Substitutions in an antibody Fv modelled against a GFA family protein

The target is a GFA family protein from Alphaproteobacteria: MAEAHEGGCLCGRVRFRVTGPPIRTSVCHCAFCQRRTGSAFAVLPFFKAEAVEMTGAAPATYRHVSDESGRWLEVEFCPRCGANTGLRVERAPQGRVIAGGCFDDPGWFGVDRHIWTRSKLPWVALPADCVLEEKG

The starting design is an Fv with a heavy chain (HC) and a light chain (LC): VH: DVQLQESGPSLVKPSQTLSLTCSVTGDSITRNPFSWIRKFPGNRLEYMGYVDALGEAVYNPSLKSRISITRDTSKNQYYLDLNSVTTEDTATYYCANYALAYWGQGTLVTVSA VL: DIVLTQSPATLSVTPGNSVSLSCRASQSVGKELHWYQQKSHESPRLLIKAASTLASGIPSRFSGSGSGTDFTLSINSVETEDFGMYFCQQSYEDIYTFGGGTKLEIK

Residues are numbered sequentially along each chain, not by an antibody scheme. Those marked HC or LC belong to the binder, and all others to the target. Every structure and outcome described here is a computational prediction, and none comes from an experiment.

The site centers on the target loop from L10 to R13, together with the strand residues R15 and E53 and the loop residues R80 and D104. In the starting design, CDR-H1 meets G12, R15 and D104, CDR-H2 meets L10, C11 and R80, and CDR-H3 rests against R13. LC D94 forms salt bridges with R13 and R80, and the framework residue LC K49 pairs with E53. Each mutant is built on and compared with the incumbent, the best design up to that point.

The first mutant combines HC D52->L with HC Y98->G and ranks far worse than the starting design. In the incumbent, HC D52 of CDR-H2 lies against C11 and forms a salt bridge with R80, while HC Y98 of CDR-H3 packs against R13. Leucine cannot pair with an arginine's charge, and glycine has no side chain to pack. The mutant has no reliable placement on the target, and either loss could be responsible.

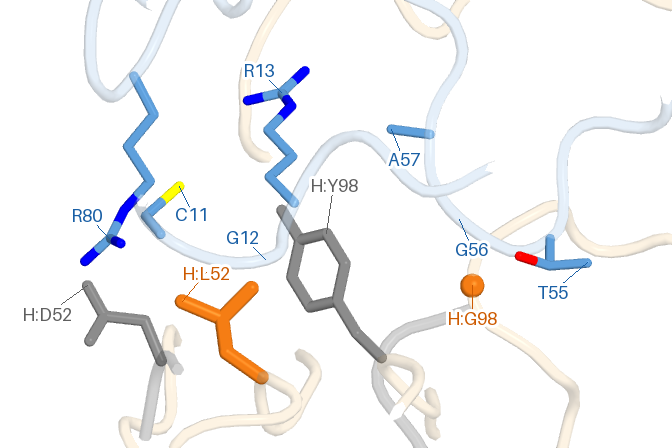
HC D52->L and HC Y98->G near C11, R13 and R80, with old side chains in gray, new ones in orange and target residues in blue. In every panel, a dashed line is a polar contact in that particular model; the description keeps to bonds found in a majority of the models.

HC R31->F together with HC L54->F is predicted to be very harmful. HC R31 in CDR-H1 normally leans on D104 and forms a salt bridge with it, and HC L54 in CDR-H2 covers L10 and C11. One phenylalanine removes the charge facing D104, and the other brings a larger, stiffer group to the loop. No dependable complex emerges to show which matters more.

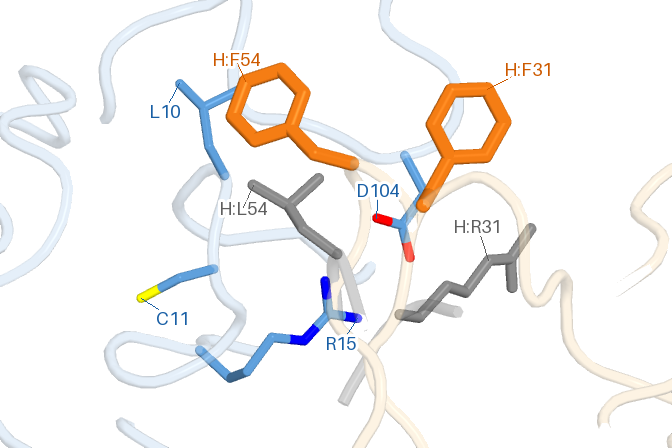
HC R31->F and HC L54->F with L10, C11, R15 and D104.

On its own, HC R31->N also ranks far worse, and its position on the target is uncertain. Asparagine can donate hydrogen bonds, but it is neutral and much shorter than arginine. The starting design therefore appears to depend on the reach or charge that HC R31 offers D104.

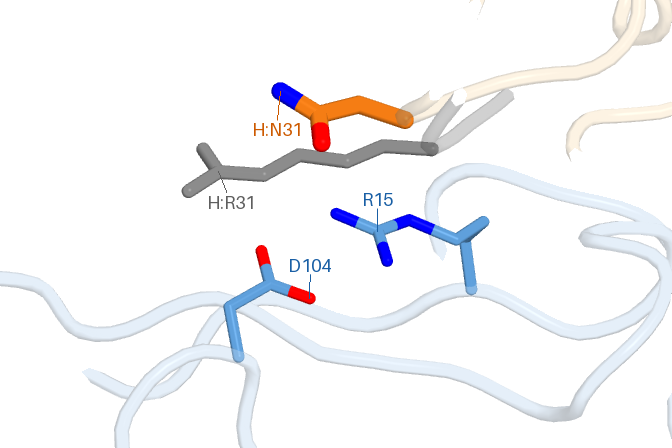
HC R31->N, overlaid on the incumbent's pose, beside R15 and D104.

Pairing HC N32->G with HC Y98->F is expected to hurt badly. Glycine gives up the amide side chain of HC N32, a residue that hydrogen-bonds to R15 and packs against it. Phenylalanine keeps the ring that lies on R13 and drops only the hydroxyl. The mutant yields no trustworthy pose, so the result speaks only to this pair in this background.

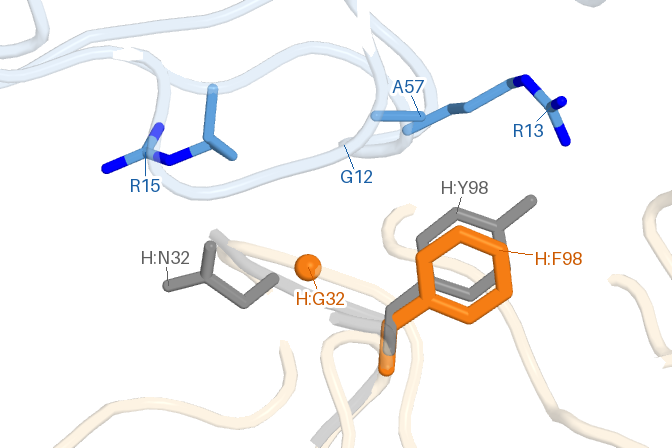
HC N32->G and HC Y98->F with G12, R13, R15 and A57.

With HC P33->K and LC D94->T, the design ranks far worse and has no well-defined place on the target. HC P33 sits against G12, and lysine would put a long, positive side chain close to R13 and R80. Threonine in CDR-L3 meanwhile removes the carboxylate that pairs with those arginines. Both changes make the binder more positive opposite a basic patch, a plausible cause of the drop.

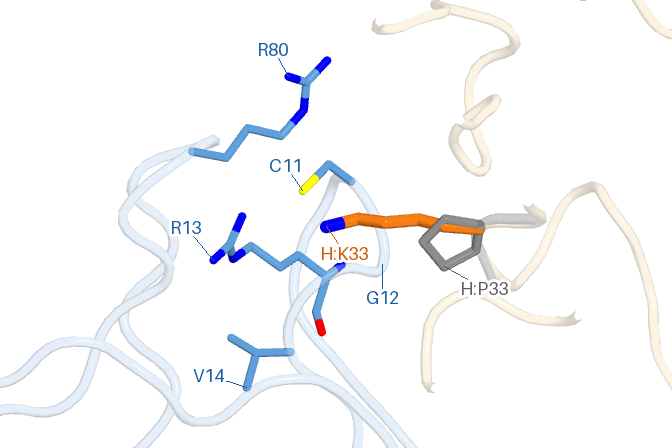
HC P33->K, overlaid on the incumbent's pose, near C11, G12, R13 and R80.

The combination of HC P33->N and HC A53->I is predicted to do severe harm. HC A53 packs on C11 closely enough for their backbones to hydrogen-bond, and HC P33 rests on the neighboring G12. Branched isoleucine may be too bulky for this approach, and asparagine adds a polar group where a compact ring lay. Without a credible pose, neither explanation can be checked.

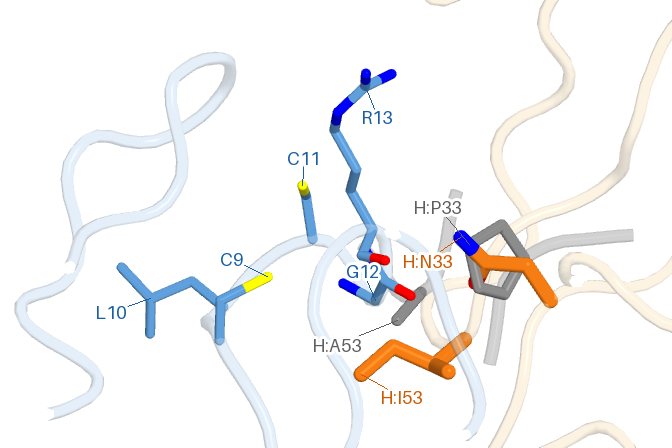
HC P33->N and HC A53->I along the target segment from C9 to R13.

HC R31->H alone ranks far worse. Histidine is shorter than arginine and mostly uncharged at neutral pH, so it is unlikely to keep the salt bridge with D104. As with asparagine, the complex is no longer modelled with confidence, which suggests that the otherwise unchanged starting design needs this arginine.

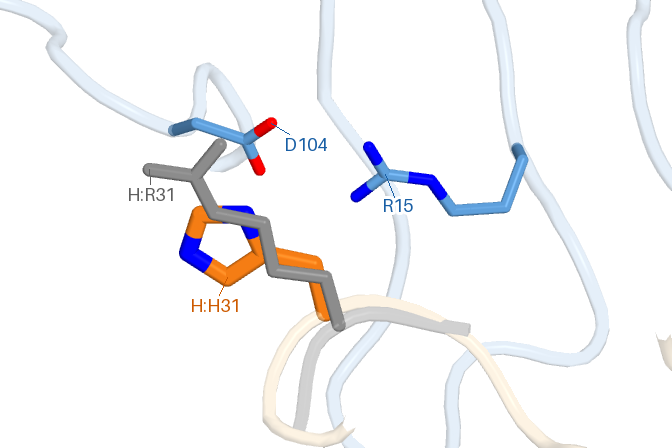
HC R31->H beside R15 and D104.

The next mutant carries HC R31->H with HC P33->A, and it ranks better. HC H31 packs on D104 without a salt bridge and makes a hydrogen bond to R15 through the backbone. HC A33 only grazes C11 and G12, whereas proline pressed on G12, and HC Y50 gains packing against R13. Since this mutant differs from the previous one only at HC 33, alanine is what makes the histidine workable. Removing proline's constraint on the backbone may let CDR-H1 settle differently. Both substitutions pass into the new incumbent.

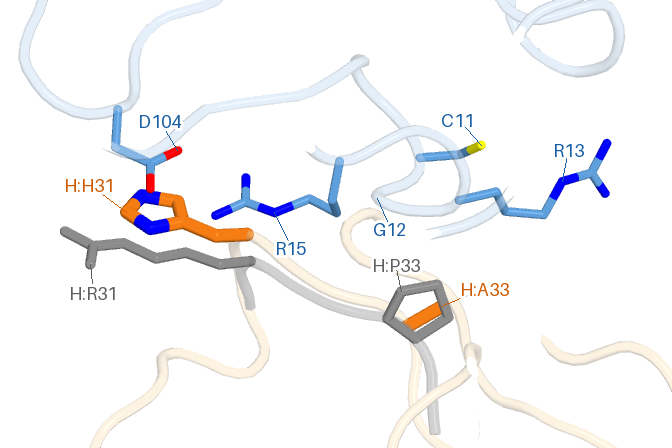
HC R31->H and HC P33->A with C11, G12, R13, R15 and D104.

HC N32->S plus the reversion HC A33->P is expected to hurt greatly, and leaves the binder without a reliable pose. Serine may be too short to reproduce the contact of HC N32 with R15. The reversion also replaces the lightly touching alanine and recreates the pairing of HC H31 with HC P33 that fared poorly earlier, so the serine need not be at fault.

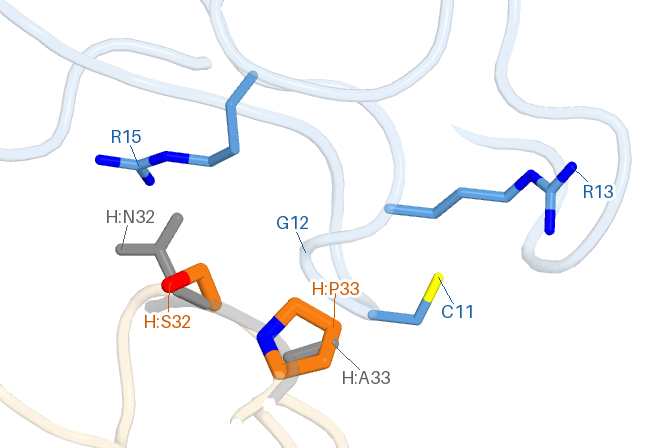
HC N32->S and HC A33->P near C11, G12, R13 and R15.

The single substitution HC Y98->T ranks far worse than the incumbent, with no convincing complex. Threonine retains a hydroxyl but lacks the broad ring that lies against R13. Aromatic faces pack well on arginine side chains, and the result suggests that a small polar residue cannot take over this role.

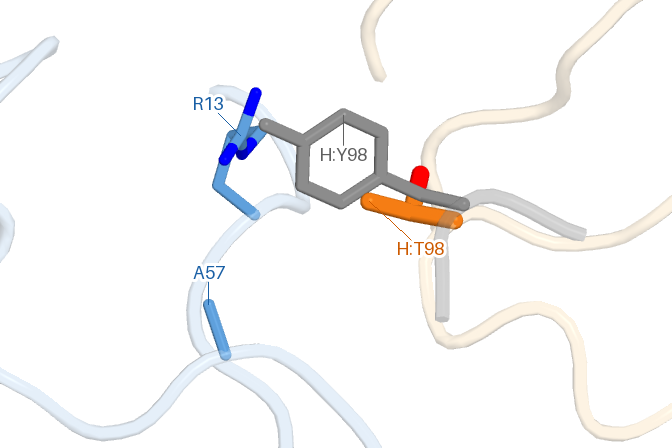
HC Y98->T beside R13 and A57.

A large penalty is predicted for HC N32->Q with HC A33->N. Glutamine lengthens the amide side chain that faces R15, and asparagine adds bulk and polarity where alanine just brushes C11 and G12. Crowding between CDR-H1 and the target loop is a reasonable guess, although the pose is too uncertain to show it.

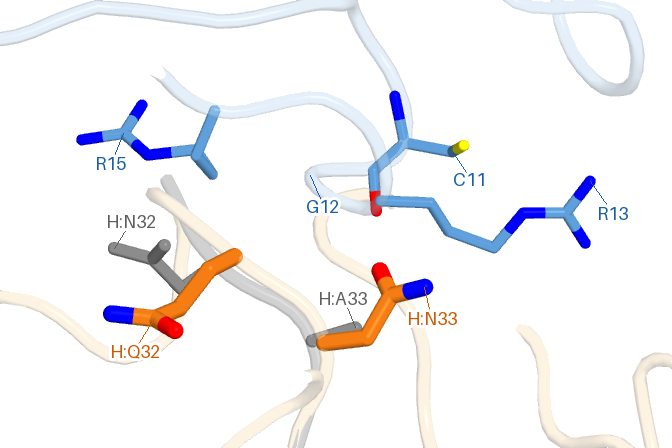
HC N32->Q and HC A33->N, overlaid on the incumbent's pose, with C11, G12, R13 and R15.

The mutant bearing HC L54->T and LC D94->P ranks worse, though it keeps a defined pose. Threonine hardly reaches L10 and C11, which leucine covered. Proline packs against R13 but cannot form the salt bridges that aspartate made with R13 and R80. HC A33 does gain a backbone hydrogen bond with G12, but this apparently fails to offset the lost hydrophobic contact and charge pairing.

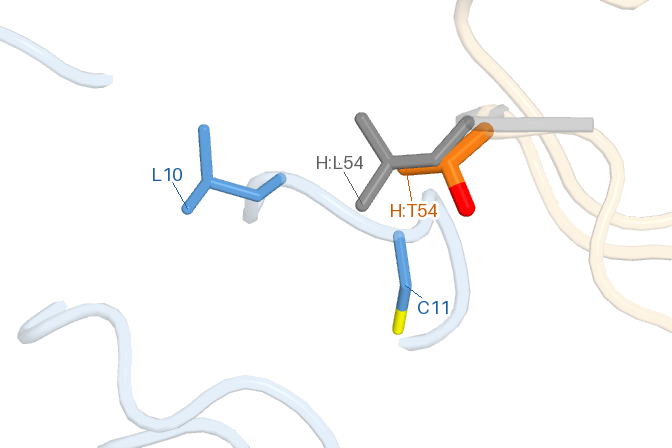
HC L54->T next to L10 and C11.

Introducing HC A53->F and HC Y98->Q is predicted to be highly harmful, and no dependable pose remains. Phenylalanine puts a large ring where alanine allows backbone contact with C11, and glutamine removes the aromatic surface from R13. The outcome fits a need for a small residue at HC 53 and a ring at HC 98, without separating the two.

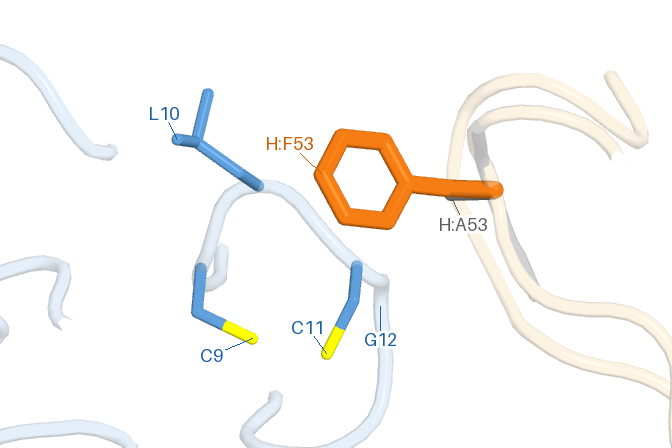
HC A53->F, overlaid on the incumbent's pose, against C9, L10, C11 and G12.

HC N32->G combined with HC A101->Y is expected to help. Glycine loses the hydrogen bond to R15 and only skims C11, G12 and R15. However, HC D27 now forms a salt bridge with R15, despite coming near the like charge of D104, and HC A33 gains a backbone hydrogen bond with G12. In CDR-H3, HC Y101 packs on T55, whereas alanine had no steady contact. The gain may come from a more adaptable CDR-H1, the added packing or both. This mutant becomes the incumbent.

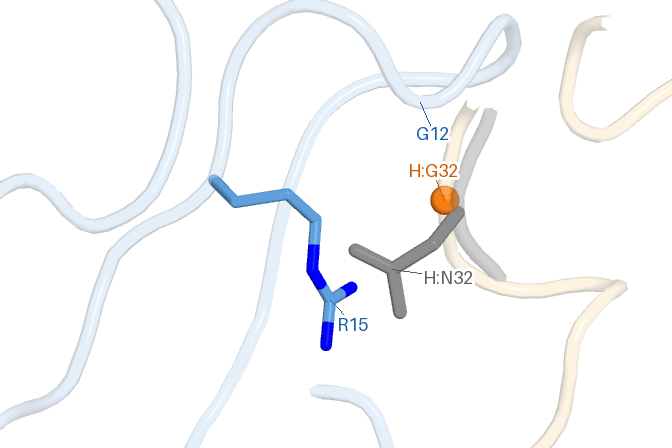
HC N32->G beside G12 and R15.

Made alone on this background, HC Y98->F ranks better and is retained. Phenylalanine packs on R13 and A57 just as tyrosine does in the incumbent, so the hydroxyl appears dispensable. HC A33 gains packing on R13, while LC D94 loses its salt bridge with R80. These contacts do not clearly explain the improvement. Notably, HC G32 and HC F98 ranked far worse together in the starting design, so their value depends on the surrounding residues.

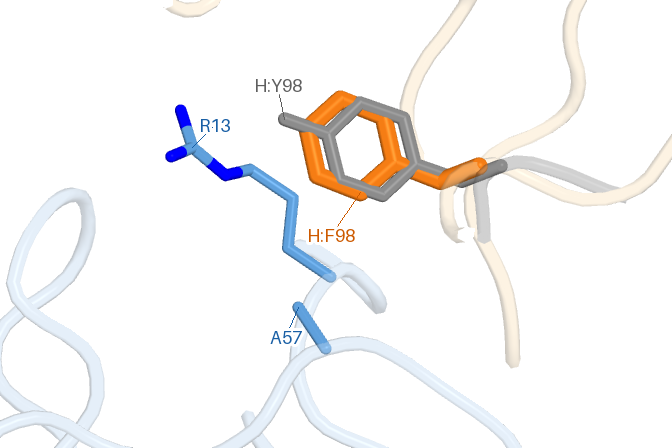
HC Y98->F with R13 and A57.

The best design overall carries HC R31->H, HC N32->G, HC P33->A, HC Y98->F and HC A101->Y. It ranks far better than the start, and its interface is predicted with moderate confidence.

Its sequence is: VH: DVQLQESGPSLVKPSQTLSLTCSVTGDSITHGAFSWIRKFPGNRLEYMGYVDALGEAVYNPSLKSRISITRDTSKNQYYLDLNSVTTEDTATYYCANFALYYWGQGTLVTVSA VL: DIVLTQSPATLSVTPGNSVSLSCRASQSVGKELHWYQQKSHESPRLLIKAASTLASGIPSRFSGSGSGTDFTLSINSVETEDFGMYFCQQSYEDIYTFGGGTKLEIK

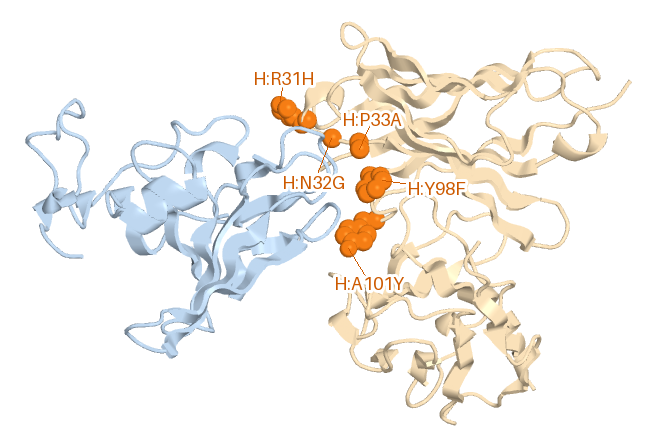
The whole final complex, with the target in pale blue, the binder in pale orange and side chains that differ from the start as orange spheres.

For this target, the predictions favor a binder that lies close along the loop from C11 to R13 and complements the nearby arginines. Alanines at HC 33 and HC 53 make backbone hydrogen bonds with G12 and C11. An aromatic ring at HC 98, preferably phenylalanine in the final background, packs on R13 and A57. HC Y50 hydrogen-bonds to R13 and R80, while the acidic LC D94 and HC D27 pair with R13 and R15, respectively. HC H31 engages R15 and D104 when accompanied by HC A33. Glycine at HC 32 and a tyrosine at HC 101 that reaches T55 are favored as a pair.

The predictions argue against non-aromatic residues at HC 98 and against replacing HC R31 while HC P33 remains. They also disfavor larger side chains at HC 33 or HC 53 and the loss of HC D52, HC L54 or LC D94, although that evidence comes from paired substitutions and is less certain.